# Shaping a minibinder for S-adenosylmethionine decarboxylase

A tyrosine on one of the target's strands meets the binder in two ways: its backbone pairs with a binder strand, and it also lies against a binder helix. The target is S-adenosylmethionine decarboxylase proenzyme from Cyanobacteriota, and the design is a minibinder of 71 residues.

Target sequence: MNNSLSSLHPNPGWAGGSSSQPVGKHCILELYDCNPDKLNDEAFIRTTIATAAREAGATVLHLISHHFQPQGVTGLVLLAESHLSIHTWPESGYAAVDVFTCGDHTMPDRACLALVEALAAGHYKLSSFLRDTALPAG

Starting binder sequence: GPPPKFTAIVRVYYYDGLLAMRADIFEDGVLIAIREREVKNVYDTARNEELLTEHMAAVQARMRQFAKERQ

Here is the predicted structure of the unmutated complex.
């Protein structure tokens, strides 16, 4: 099965932070057994991802969404600190979330757990990539 | 040579009250430490968040400790 679920997982080069760029916090969240009606509700998804981003301590700049036929929602949130994205598959009760933020004040894992609760996920997988931002004393 | 870089990959799995958390800590791509924690009967979202937050903070603290030890 190499269809919609495979296309949602990050590729080896997807993490974006492979060079000498500022340190980011990156969470990849997979949600299972979610409420299908909530997953297919574009207005609910828009409100939910904006709230989750704010709970992470991030500043929402812009939000874009699209409702697909026959079902499914994609949401993208531009943050002062980077981004949050969600893709839903109501037919499978599944959602894939990507939260990438820069800045020591942000807590992208809190955004992820807010989404788990809001979408009534029965279970989830969370992968986080951490880097030490402190430079050694020379 | 350049100073070592520390990274961690944190994986969390939650199902039916079981919260399983693991962190693999790397120095220049070489695994140097593992932190694991498993907690049962986690049904409250606030408790789930608390446990995840504690795990993430502990991992970051350990990475900083390794960085200081290499100075």
């Amino acid at each position: 099965m190499n269809n919609s679920l495979s296309s949602l997982h990050p590729n080896p080069g997807w993490a974006g932070g492979s060079s000498s760029q500022p340190v980011g916090k990156h969470c990849i969240l997979e949600l299972y057994d979610c409420n299908p009606d909530k997953l297919n509700d574009e207005a609910f998804i828009r409100t939910t991802i904006a709230t989750a981003a704010r709970e992470a301590g991030a500043t929402v700049l812009h939000l874009i969404s699209h409702h697909f036929q026959p079902q499914g929602v994609t949401g993208l949130v531009l943050l002062a600190e980077s981004h949050l994205s969600i893709h839903t598959w109501p037919e499978s009760g599944y959602a894939a979330v990507d939260v990438f933020t820069c800045g020591d004040h942000t807590m992208p894992d809190r955004a992820c757990l807010a989404l788990v609760e809001a979408l009534a996920a029965g279970h989830y997988k969370l992968s986080s990539f951490l880097r030490d931002t402190a430079l050694p004393a020379g | 040579g350049p100073p070592p870089k520390f990274t961690a990959i944190v994986r969390v799995y939650y199902y039916d009250g079981l919260l399983a958390m693991r962190a693999d800590i790397f120095e220049d791509g070489v695994l140097i430490a593992i932190r694991e924690r498993e907690v049962k009967n986690v049904y409250d979202t606030a408790r789930n968040e608390e446990l995840l937050t504690e795990h993430m903070a502990a991992v970051q603290a350990r990475m900083r400790q390794f960085a200081k030890e290499r100075q």

All structures and binding outcomes here come from computation, with nothing measured. Each step makes one or two replacements in the parent sequence, meaning the best design so far.

## The paired strand

What happens to affinity when Tyr14Met replaces a binder strand residue that rests against target Tyr124 and shares a backbone hydrogen bond with it? Predicted affinity falls, and Tyr14 stays. The variant cannot be placed reliably on the target. Methionine can form the same backbone bond, so losing the aromatic ring is the likely cost.

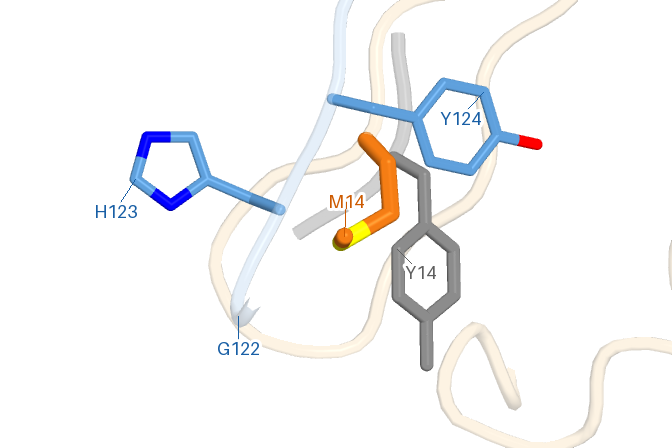
Tyr14Met is overlaid on the parent's pose near target Gly122, His123 and Tyr124, with the old side chain gray, the new one orange and target residues blue. Only one of the repeated predictions is pictured each time, with dashes for its possible hydrogen bonds; some don't hold up in repeat predictions, and the text doesn't count them.

Would the binder bind better or worse after Arg11Ala, at a strand position that only grazes target Leu126 and Ser127? Neither: binding should be similar, and the parent sequence stands. Alanine still brushes Leu126, and the long arginine side chain seems to add little.

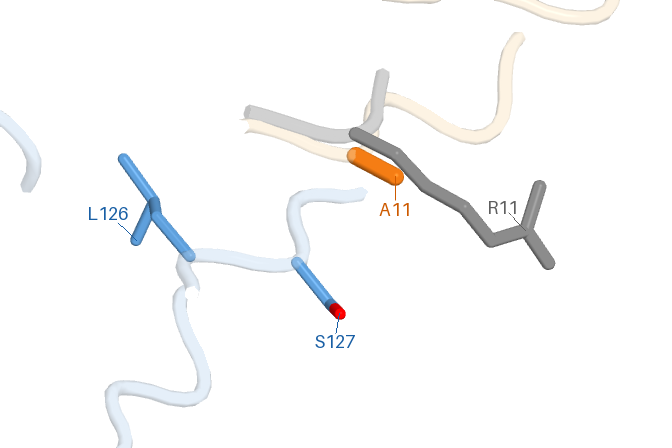
Arg11Ala is shown beside target Leu126 and Ser127.

## The helix face and its approach

How would Glu49Met + Leu52Ile change engagement, given that in the binder helix Glu49 touches target Leu113 and forms a salt bridge with Arg110, while Leu52 meets target Asp109, Leu113 and Leu126? Predicted engagement is about the same, so neither replacement is kept. Met49 contacts target Leu113, Ile52 contacts Leu113 and Tyr124, and binder Arg11 settles against target Ser127. The lost salt bridge may be dispensable, or the new contacts may offset it.

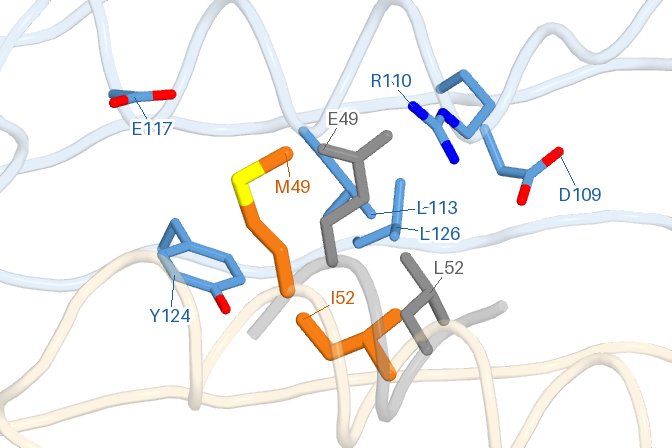
Glu49Met + Leu52Ile is shown among target Asp109, Arg110, Leu113, Tyr124 and Leu126.

What happens to affinity with Leu52Lys + Ala67Asp, which alters that same leucine and a helix alanine that skims target Asp132? Predicted affinity falls sharply, and the pair is dropped. No dependable pose emerges. A charge near the target's leucines could be costly, as could an acid beside Asp132, but the two effects cannot be separated.

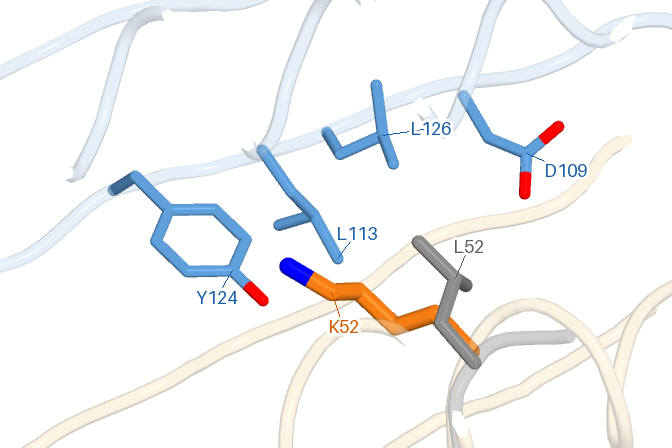
Leu52Lys is overlaid on the parent's pose near target Asp109, Leu113, Tyr124 and Leu126.

How would Met56Lys change engagement, at a helix position lying against target Ser128 and Leu130? It strengthens predicted engagement and enters the parent sequence. Lys56 forms a salt bridge with target Asp109, hydrogen-bonds to Ser128 and touches Trp14. Its polar tip probably suits neighbors with which methionine bonds poorly.

The binder also shifts. Its Lys5 gains a salt bridge with target Asp132, while its Thr45 and Gln60 gain hydrogen bonds to target Glu117 and the Gly13 backbone, respectively. Binder Ala8 loses its backbone bond to target Leu130, and binder Ile9 and Leu52 lose their packing with target Phe129 and Leu113.

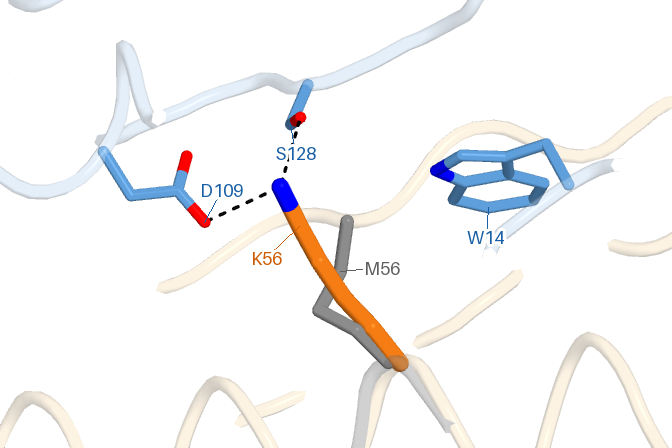
Met56Lys is shown near target Trp14, Asp109 and Ser128, with the earlier binder overlaid on the variant's pose.

Would binding be better or worse after Asp44Thr, at a loop position just before the helix with no lasting target contact? Better, the prediction says, and Thr44 is carried forward. Threonine has no lasting contact either, although binder Asn48 regains packing against target Tyr124. The benefit may be indirect, through the way the helix begins.

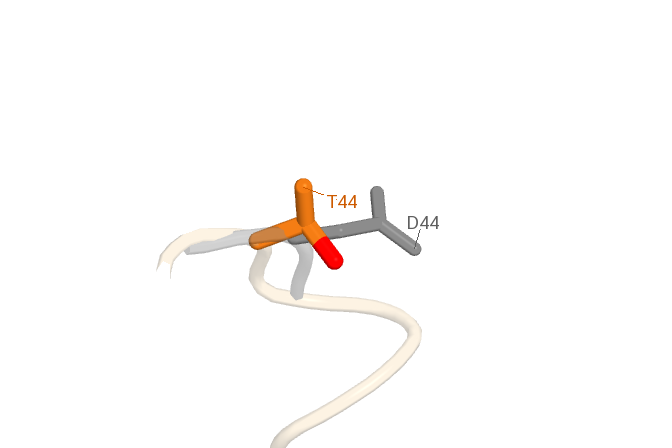
Asp44Thr is shown with no target residue near enough to draw.

What happens to affinity when Glu49Tyr removes the helix glutamate that touches target Leu113 and pairs with Arg110? Predicted affinity rises, and Tyr49 joins the parent sequence. In an adjusted pose, it lies against target Asp109, Arg110 and Leu113. A broad ring can cover the carbon portions of charged side chains as well as leucine, which plausibly outweighs the salt bridge.

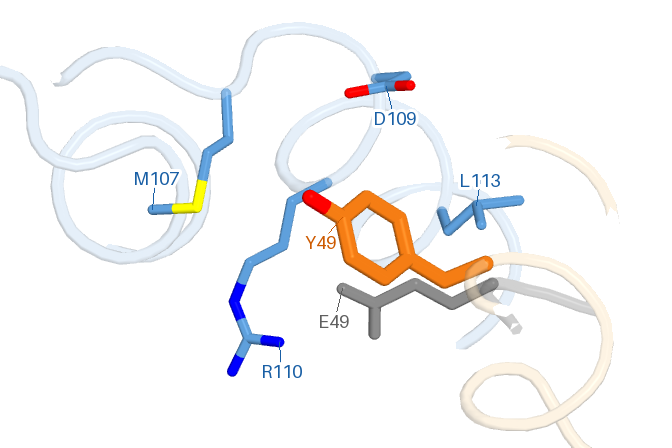
Glu49Tyr is shown with target Met107, Asp109, Arg110 and Leu113.

## The chain ends and the surroundings of target Tyr124

How would Lys5Glu + Tyr14His change engagement, when binder loop residue Lys5 forms a salt bridge with target Asp132 and binder Tyr14 pairs with target Tyr124? It greatly weakens predicted engagement, so the parent sequence stands. The pose moves, with Glu5 touching target Ser20 and sitting near the negative Asp132. His14 keeps both kinds of contact with Tyr124, and binder Tyr13 picks up target His123. Charge repulsion is a likely cause, though the smaller ring may contribute.

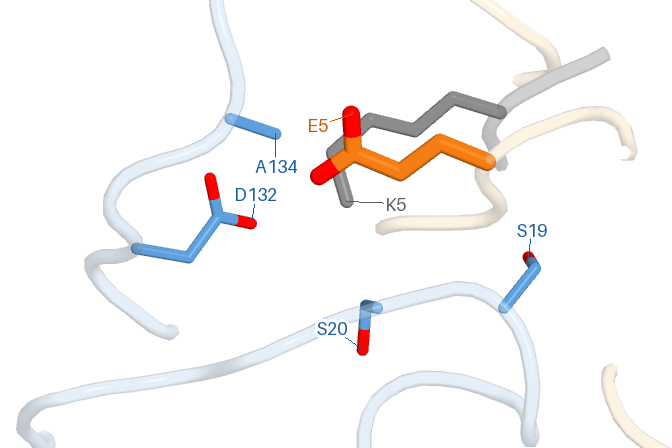
Lys5Glu is shown near target Ser19, Ser20, Asp132 and Ala134.

Would binding be better or worse after Gln71Ile, at the binder's C-terminus, which has no regular partner on the target? Neither: it is predicted to be similar, and Gln71 stays. The pose changes, but isoleucine finds no regular partner either.

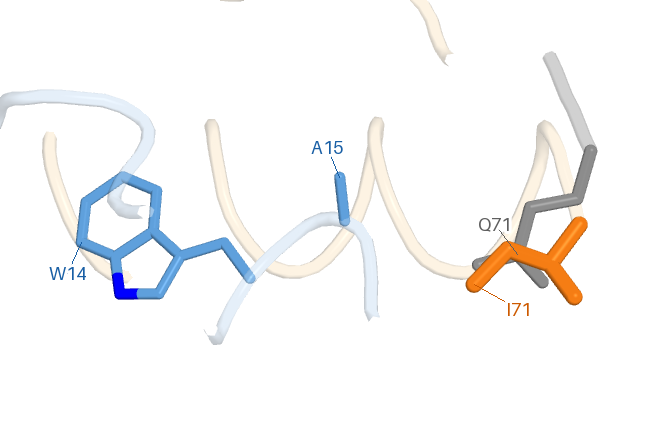
Gln71Ile is shown with target Trp14 and Ala15.

What happens to affinity with Tyr13Asp + Leu52Ile, where binder strand residue Tyr13 leans on target Lys125 and binder helix residue Leu52 now leans on target Asp109? Computed affinity rises, and both replacements are kept. As the binder resettles, Asp13 hydrogen-bonds to target His123 and stays against Lys125, whose positive charge should suit it. Ile52 only grazes target Asp109, Leu113, Tyr124 and Leu126. The new hydrogen bond is a tempting explanation, but neither replacement is tested alone.

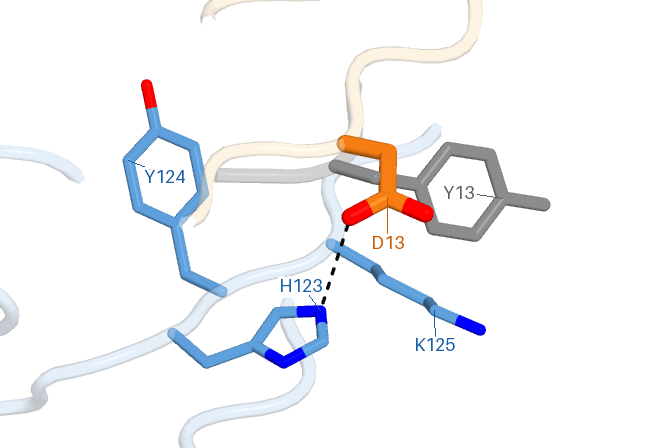
Tyr13Asp is shown beside target His123, Tyr124 and Lys125.

How would Asn48Tyr change engagement, given that this helix asparagine nestles against target Leu113 and Tyr124 and hydrogen-bonds to the latter? Modelled engagement is much weaker, and Asn48 stays. Tyrosine keeps only the Leu113 contact. In the shifted pose, binder Val12 loses its packing with target Tyr124 and Leu126, and binder Thr45 loses its hydrogen bond to target Glu117. The ring is probably too bulky here, disturbing both strand and helix.

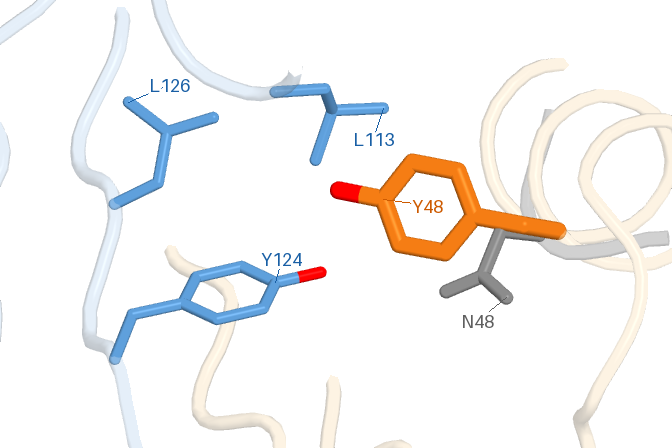
Asn48Tyr is shown near target Leu113, Tyr124 and Leu126, with the earlier binder overlaid on the variant's pose.

## The outer loop and the length of the helix

Would binding be better or worse after Asp28Val, in a binder loop that touches target Ala137? Far worse, by prediction, so Asp28 remains. The variant has no trustworthy pose, leaving no contacts to explain the drop. One possibility is that a nonpolar side chain branching next to the backbone suits this loop poorly.

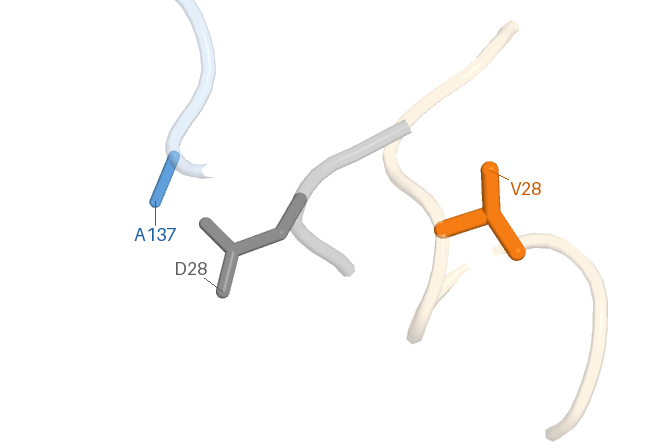
Asp28Val is overlaid on the parent's pose beside target Ala137.

What happens to affinity when Ala57Val enlarges a helix residue that has no consistent target contact? Predicted affinity holds steady, and the parent sequence is unchanged. Despite some movement of the binder, valine also stays out of consistent contact.

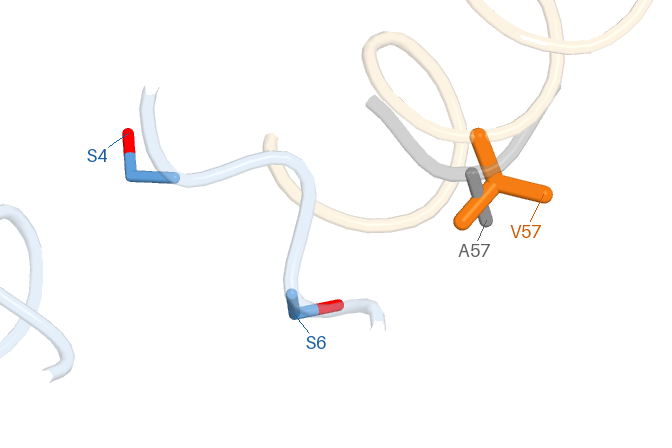
Ala57Val is shown with target Ser4 and Ser6.

How would Lys56Glu change engagement, reversing the charge of the helix residue that bonds with target Asp109 and Ser128? It leaves predicted engagement about the same, and Lys56 stays. In a shifted pose, Glu56 sits near the like charge of Asp109, but forms a salt bridge with target Lys25 and keeps the Ser128 hydrogen bond. Binder Lys5, Val12 and Asp28 lose packing with target Asp132, Leu126 and Ala137, respectively. Reaching Ser128 and some charged partner may matter more than the sign of the charge.

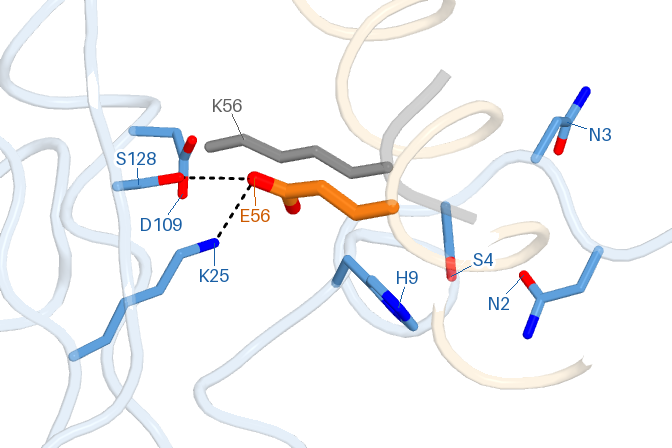
Lys56Glu is shown among target residues including Lys25, Asp109 and Ser128.

Would binding be better or worse after Ile52Val, which shortens a helix residue in light contact with target Asp109, Leu113, Tyr124 and Leu126? Worse, according to the prediction, so Ile52 is retained. The pose moves and binder Thr45 meets target Leu113, but valine brushes only Asp109 and Tyr124. It seems too short to reach the two leucines.

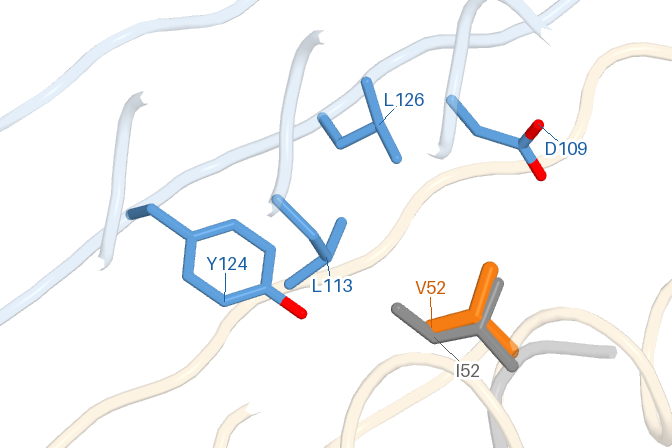
Ile52Val is shown with target Asp109, Leu113, Tyr124 and Leu126.

What happens to affinity when Tyr49Phe removes the hydroxyl from the binder ring covering target Asp109, Arg110 and Leu113? Expected affinity holds steady, and Tyr49 stays. Phenylalanine covers the same residues despite a shift in pose, suggesting that the ring does the work.

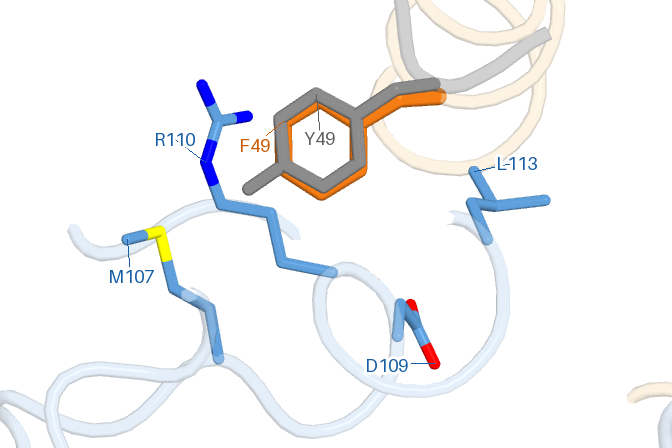
Tyr49Phe is shown with target Met107, Asp109, Arg110 and Leu113.

How would Asp28Gln change engagement at the loop position next to target Ala137? Modelled engagement is essentially unchanged, and the parent sequence stands. The binder moves, and glutamine still touches Ala137. Set beside valine, this suggests that the loop accepts polar residues with or without a charge.

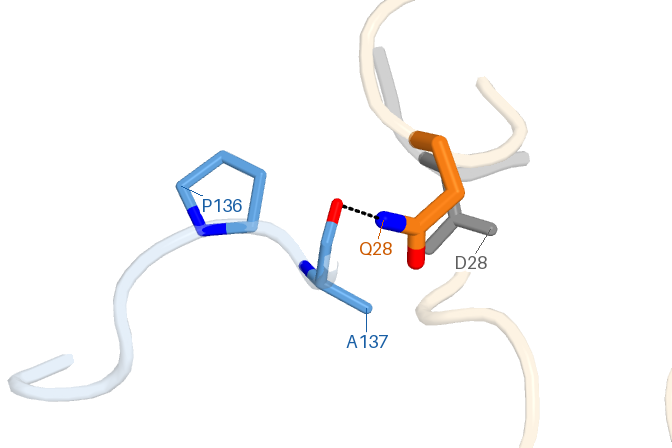
Asp28Gln is shown beside target Pro136 and Ala137.

Would binding be better or worse after Ala61Ile, at a helix position without a stable target contact? Neither: predicted binding is similar, and Ala61 stays. The pose shifts, but the larger side chain gains no stable contact.

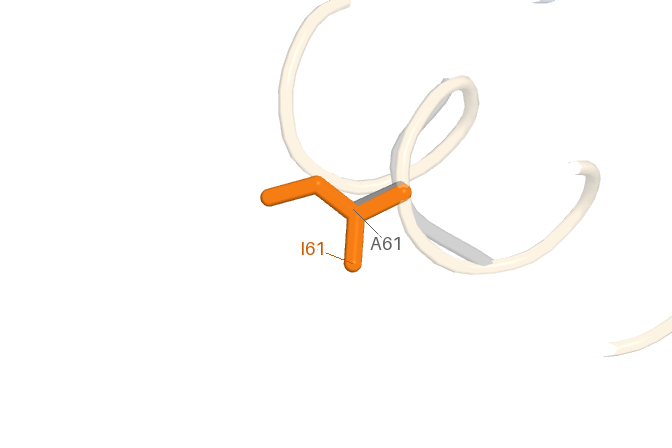
Ala61Ile is shown with no target residue close enough to include.

## The whole interface

The best design carries Tyr13Asp + Asp44Thr + Glu49Tyr + Leu52Ile + Met56Lys. It is predicted to bind far better than the starting sequence, and its interface is modelled with confidence.

Final binder sequence: GPPPKFTAIVRVDYYDGLLAMRADIFEDGVLIAIREREVKNVYTTARNYELITEHKAAVQARMRQFAKERQ

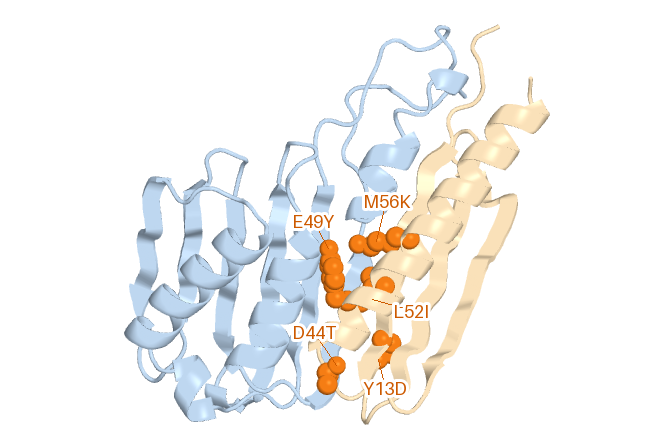
The final complex is shown with the target pale blue, the binder pale orange and the side chains that differ from the start as orange spheres.

The predictions favor a binder strand whose Val10, Val12 and Tyr14 pair through the backbone with target Ser128, Leu126 and Tyr124. Tyrosine is the preferred residue of those tried at binder position 14. Aspartate at 13 fits beside target His123 and Lys125, though its benefit is seen only together with Ile52.

On the binder helix, they favor a compact hydrogen-bonding residue at 48, an aromatic ring at 49, a nonpolar residue the size of leucine or isoleucine at 52, and a long charged side chain at 56 that reaches target Ser128. In the binder loops, they favor threonine at 44, a polar residue at 28 and probably a positive charge at 5, facing target Asp132.

Nonpolar replacements at binder positions 57, 61 and 71 bring no predicted gain. The predictions argue against methionine at 14, a large ring at 48 and valine at 28 or 52. Lys5Glu + Tyr14His and Leu52Lys + Ala67Asp are also best avoided, although the share of each replacement in those losses is unknown.